The target is polynucleotide 3'-phosphatase ZDP from Hibiscus syriacus, possibly a single domain of it, and the binder is a helical minibinder of 93 residues.

Target sequence: MSTKIVAEYAKSGRSSCKKCGNAITAQALRLGLVSRDARGFDMTKWHHLDCFAGKIDSVDGIKGFDTLKGVDQEALKNLADGSIKSTKQMRQN

Starting binder: SYYERKRLEELLERILKSKRLRMRFLRRMLRRFKNVLSSDELYFLRKLINDEDPDGDNVYNFAQRVRRKYYRPFERFMEEVEEVFEKAVEAEQ

The target's site combines loop residues (S12, G13, R14, S15, S16, K18, R39) with strand residues (R30, D37, F41, D42, M43, T44, W46), presenting positive charges and hydroxyls alongside nonpolar side chains. All structures here, and all judgments of whether binding rises, falls or holds, are computed rather than measured. Each mutant is built on and compared with the best design so far, called the working design.

The first mutant combines L48S in binder helix 3 with Y60D in helix 4. L48 rests against target M43, and Y60 against target R14. The predicted effect is strongly negative. No reliable bound arrangement emerges. Both substitutions remove bulky packing surface, so either could be responsible.

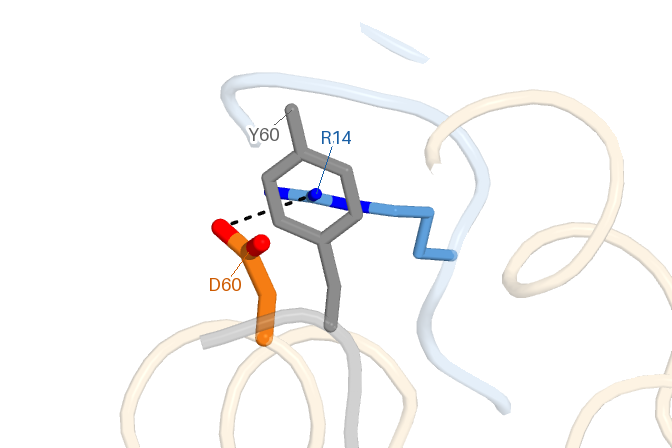
Y60D near target R14, with the old side chain gray, the new one orange and target residues blue. Throughout, dashed lines are the polar contacts of just the one model drawn; the discussion ignores those that don't recur across predictions.

Y60Q changes only the tyrosine lying against target R14. Predicted affinity decreases sharply, and the model cannot place the binder with confidence. Glutamine can hydrogen-bond but has no ring, suggesting that the arginine favors a flat aromatic neighbor.

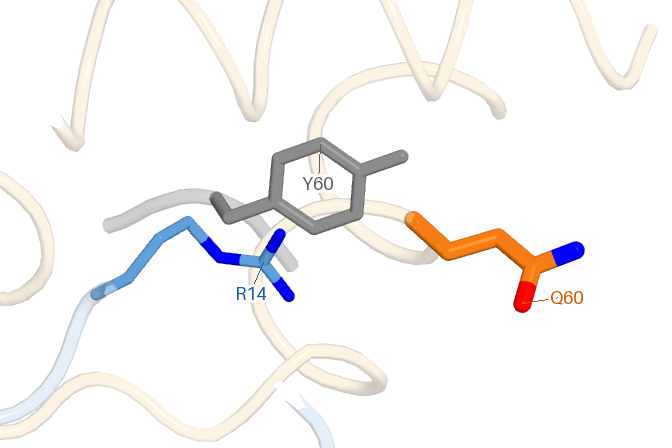
Y60Q beside target R14, with the mutant overlaid on the earlier design's pose.

In helix 1, L16D and K17R replace a leucine that contacts target R14 and a lysine that contacts G13 and R14. The pair is predicted to be highly deleterious. The binding geometry is again uncertain. Aspartate may be a poor substitute for leucine's nonpolar surface, though the arginine's share is unknown.

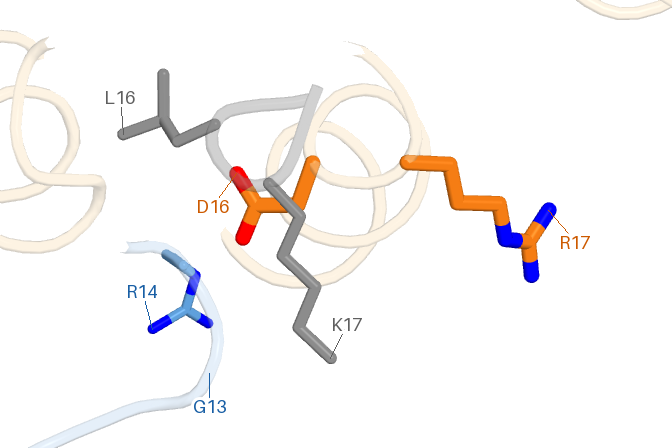
L16D and K17R with target G13 and R14.

Next come K47L and D55L. Binder K47 forms a salt bridge with target D37 and touches M43, while D55, in a loop, hydrogen-bonds to target S15. The predicted effect is negative and large, leaving no dependable model of the complex. Leucine can make neither polar interaction, which plausibly explains the loss.

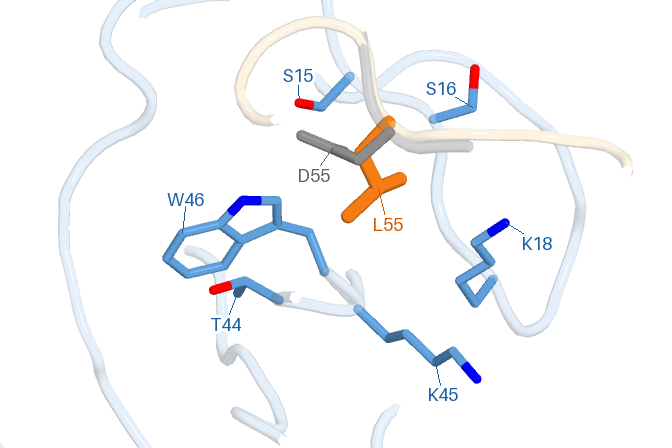
D55L among target S15, S16, K18, T44, K45 and W46.

D40Y and D53N alter binder aspartates that form salt bridges with target R39 and K18, respectively. Predicted affinity decreases. Y40 lies against R39 and F41, and N53 keeps a backbone hydrogen bond to K18, but neither carries a charge. Binder D51 picks up a salt bridge to K18, apparently without making up the difference.

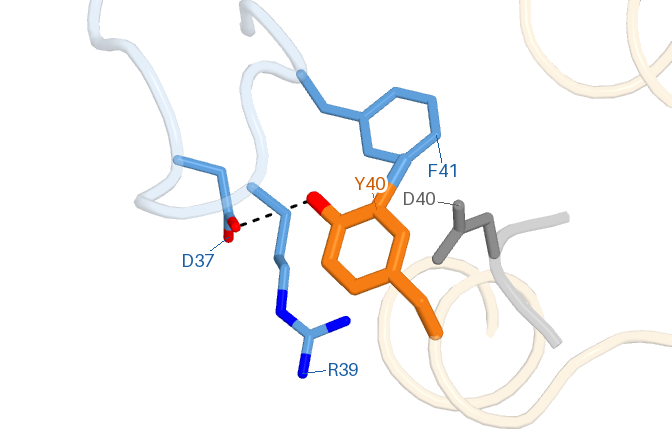
D40Y with target D37, R39 and F41.

N58D and Y60H both fall in helix 4, where N58 only grazes target D42, M43 and T44, and Y60 leans on R14. Predicted affinity increases greatly, and this mutant becomes the working design. D58 contacts M43 and hydrogen-bonds to the T44 backbone. H60 keeps a ring against R14 and adds a hydrogen bond to it, while binder D51 replaces L48 against M43. The new hydrogen bonds probably help, but the credit cannot be divided between the substitutions.

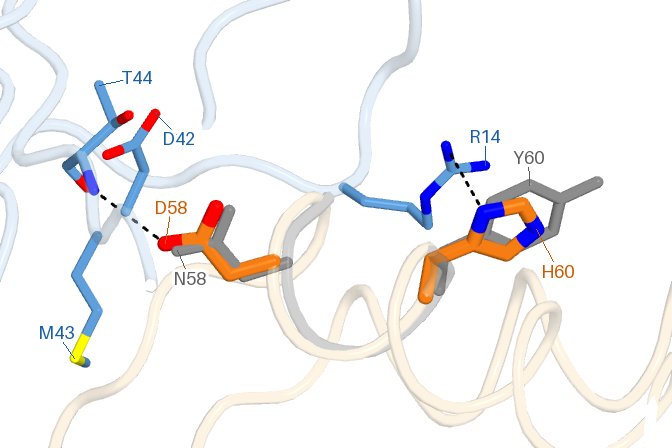
N58D and Y60H with target R14, D42, M43 and T44.

The following mutant carries D53Y and D57E. Binder D53 pairs with target K18, while D57 hydrogen-bonds to S12 and S15 and forms salt bridges with R14 and R30. The predicted effect is strongly negative. Y53 keeps only the backbone bond to K18. E57 retains the serines and R30 but loses the R14 salt bridge, and binder L16, K17 and R22 all let go of R14. The longer glutamate may unsettle this loop, although the lost K18 salt bridge could matter too.

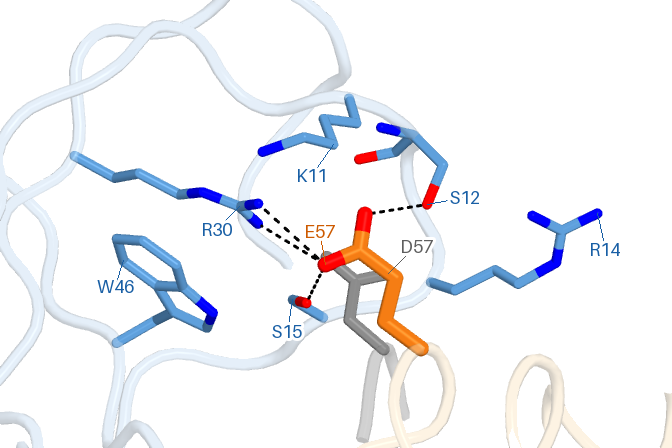
D57E with target S12, R14, S15, R30 and W46.

E41Y, in helix 3, replaces a binder residue with no persistent target contact. It is predicted to be very deleterious. The tyrosine reaches target F41, but at R14 the E13 salt bridge, K17 contact and R22 hydrogen bond disappear. The added bulk may shift the binder away from the arginine.

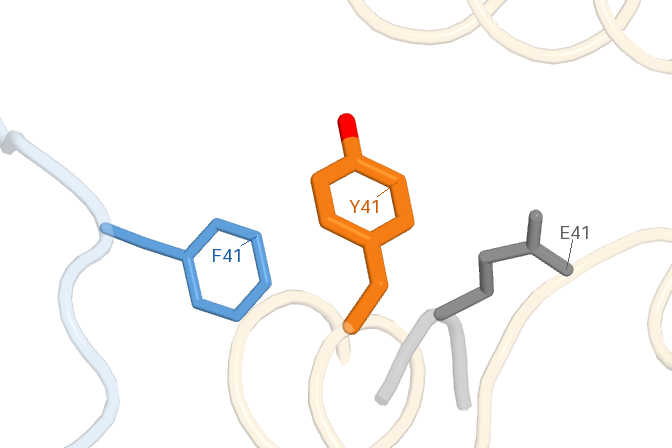
E41Y beside target F41.

K47F replaces the binder lysine that pairs with target D37 and touches M43. Predicted affinity decreases. Phenylalanine still meets M43, but the salt bridge goes, as does binder D51's contact with M43. As the earlier leucine also hinted, nonpolar surface seems unable to replace this charge.

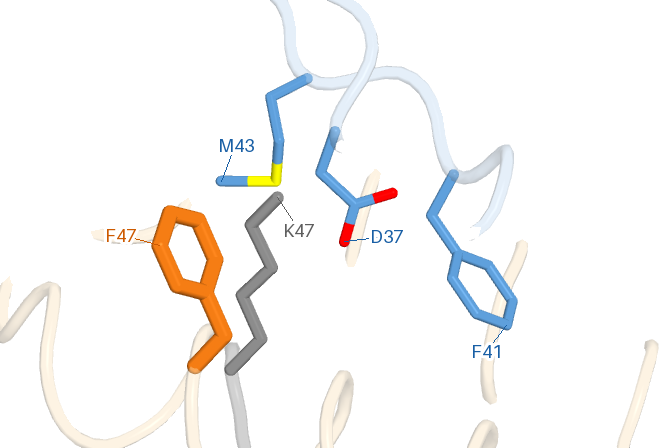
K47F with target D37, F41 and M43.

N50R changes a helix 3 asparagine that has no lasting contact with the target. The predicted effect is positive, so R50 joins D58 and H60 in the working design. The arginine makes no lasting contact either, leaving the gain unexplained by the interface.

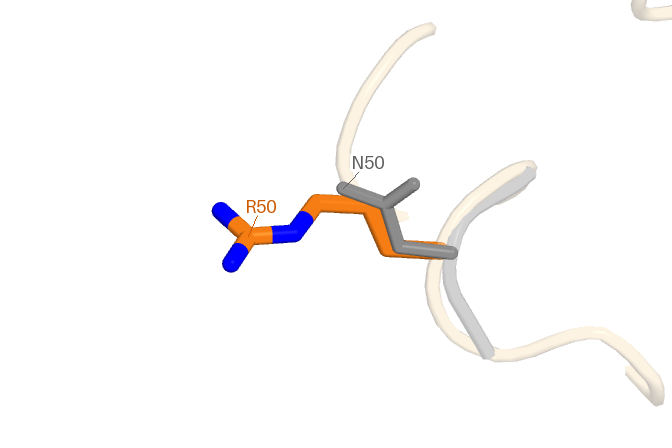
N50R, with no target residue near enough to be drawn.

In helix 2, R22Q replaces an arginine that hydrogen-bonds to the backbone of target R14. The substitution is predicted to be deleterious. Q22 no longer engages the target, and binder K17 loses G13 and R14. Glutamine is probably too short to hold this edge of the loop.

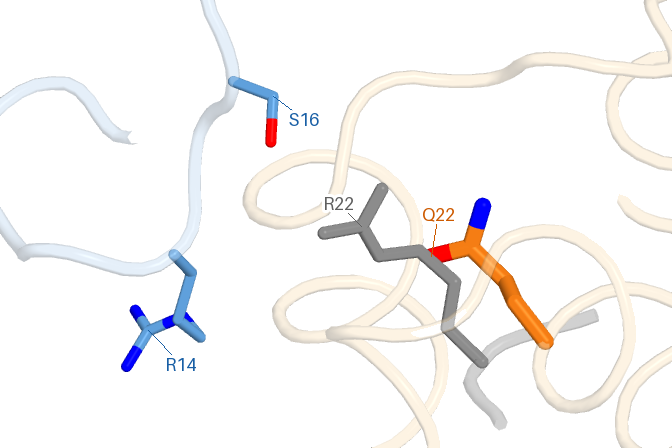
R22Q near target R14 and S16.

P54D changes a binder loop proline that only brushes target K18 and M43. Predicted affinity decreases substantially. D54 makes a backbone hydrogen bond to K18, and new contacts include binder G56 with R14 and F62 with F41. However, R22 loses its bond to R14, and binder Y43 stops resting on D37 and F41. Proline's rigidity may be what keeps the surrounding interface aligned.

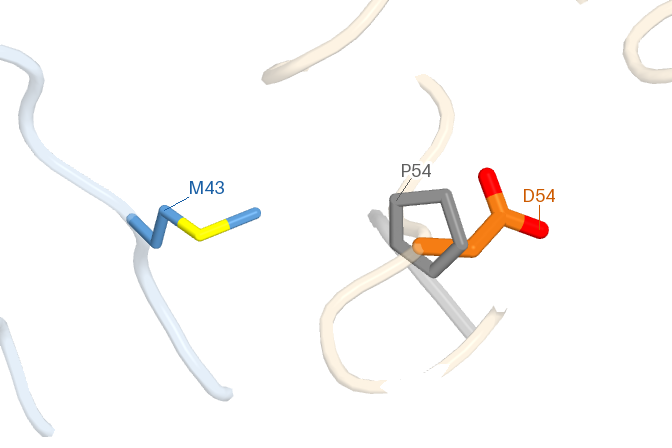
P54D near target M43.

F44A and D51I come together in helix 3, where F44 covers target F41 and M43, and D51 touches M43. The predicted effect is strongly negative. A44 reaches only F41, while I51 maintains the M43 contact. Binder L48 gains F41 as Y43 loses it. Removing the ring likely leaves this nonpolar patch underfilled, though I51 may contribute.

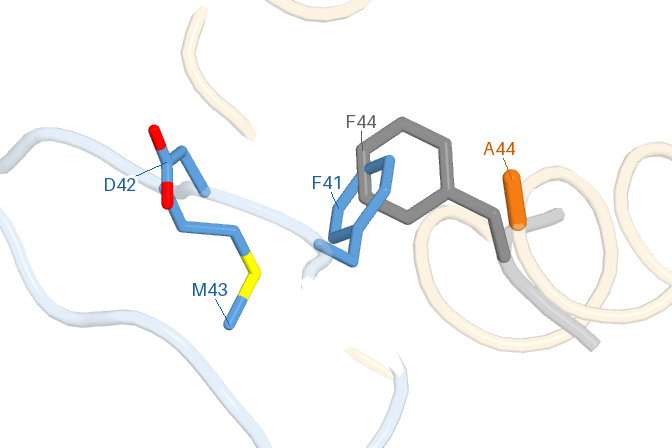
F44A with target F41, D42 and M43.

L16N and F44L replace the binder leucine against target R14 and the phenylalanine spanning F41 and M43. Predicted affinity decreases. N16 scarcely reaches R14, and L44 contacts F41 alone. Binder E13 packs less against R14 and K17 leaves the loop, although D55 gains a hydrogen bond to the S16 backbone. Thinner packing in either region could explain the result.

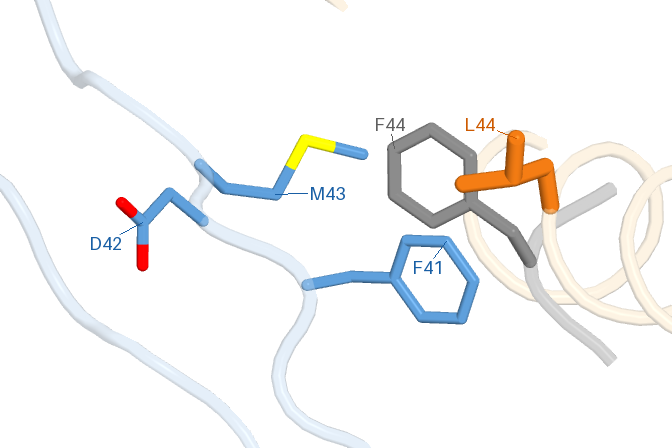
F44L with target F41, D42 and M43.

E13N and D40E alter the binder's salt bridges to target R14 and R39, respectively, and D40 also touches F41 in the working design. The pair is predicted to be neutral, and the working design stays unchanged. N13 hydrogen-bonds to R14, while E40 loses R39 and only skims F41. These particular salt bridges appear dispensable, unless the two effects offset each other.

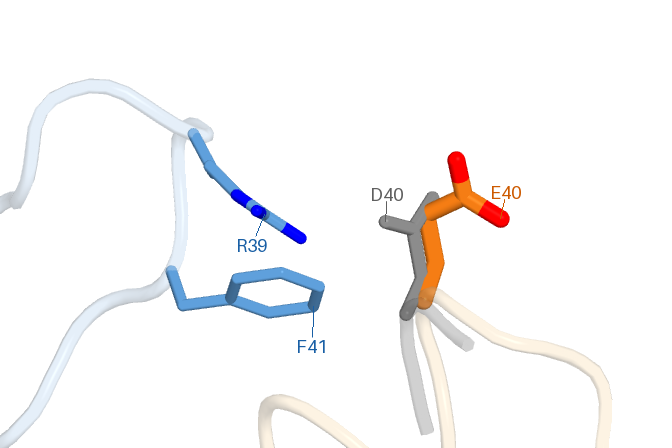
D40E with target R39 and F41.

K17Q and F44I replace binder residues lying against target G13 and R14, and against F41 and M43, respectively. The predicted effect is negative by a wide margin. Q17 is almost out of contact, and I44, like alanine and leucine, meets F41 but misses M43. Phenylalanine seems better shaped to span both, although each replacement has come with another substitution.

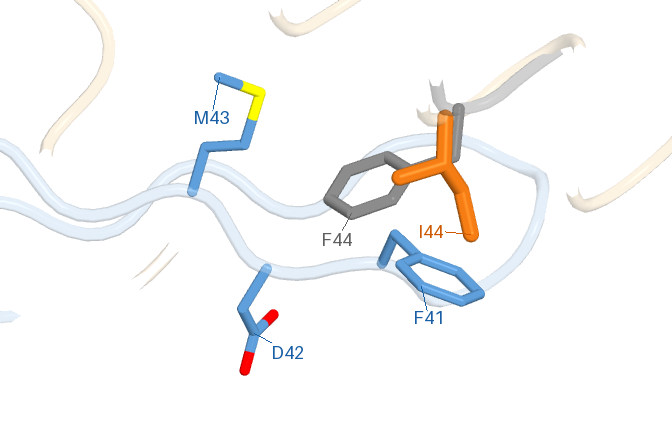
F44I with target F41, D42 and M43.

D40W and D53W put tryptophans in place of the binder aspartates paired with target R39 and K18. Predicted affinity decreases steeply. W40 lies against R39 and F41, W53 keeps only the backbone bond to K18, and binder K17 loses G13. Since D40E gave up its salt bridge in a neutral mutant, the lost charge at 53 or the added bulk is the likelier cause.

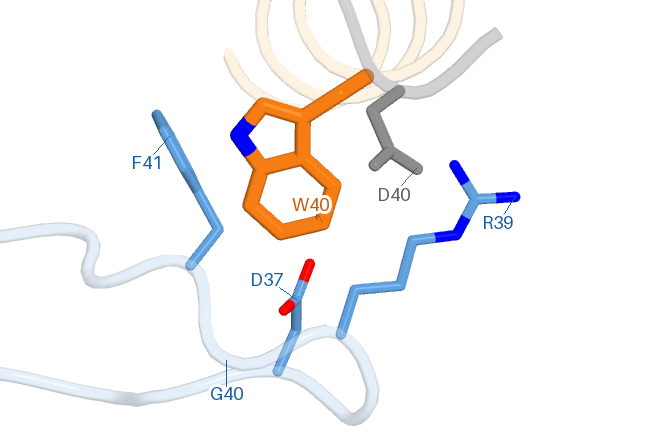
D40W with target D37, R39, G40 and F41.

The best design overall carries N50R, N58D and Y60H. Its predicted affinity is far higher than that of the start, and its interface is modelled with confidence.

Final binder: SYYERKRLEELLERILKSKRLRMRFLRRMLRRFKNVLSSDELYFLRKLIRDEDPDGDDVHNFAQRVRRKYYRPFERFMEEVEEVFEKAVEAEQ

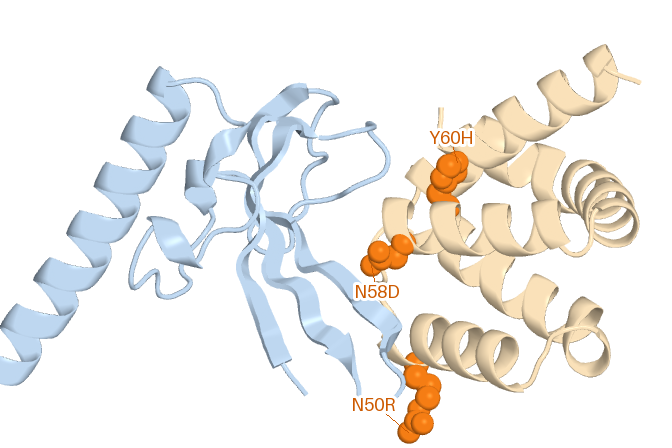
The final complex, with the target pale blue, the binder pale orange and side chains that differ from the start as orange spheres.

The predictions favor a binder that surrounds target R14 and its loop. That means a ring at binder position 60, leucine and lysine at 16 and 17, a long hydrogen-bond donor at 22, and aspartate at 57 to reach S12, S15, R14 and R30. The best combination pairs H60 with D58, which bonds to the target T44 backbone. In the binder loop, they favor proline at 54 and aspartates at 53 and 55, facing target K18 and S15.

Along the target's strands, the predictions favor phenylalanine at binder position 44 across F41 and M43, and lysine at 47 against D37. Binder Y43 also contacts D37, R39 and F41, but is never varied. Arginine at 50 is favored without a direct contact, and positions 13 and 40 tolerate the modest polar substitutions tried together. Preferences at 16, 17, 44, 53, 55, 57 and 58 rest on paired substitutions and are less certain. The changes to avoid are those that trade charged contacts for nonpolar bulk, add a large ring at binder position 41, remove the ring at 44 or 60, or loosen the hold on target R14.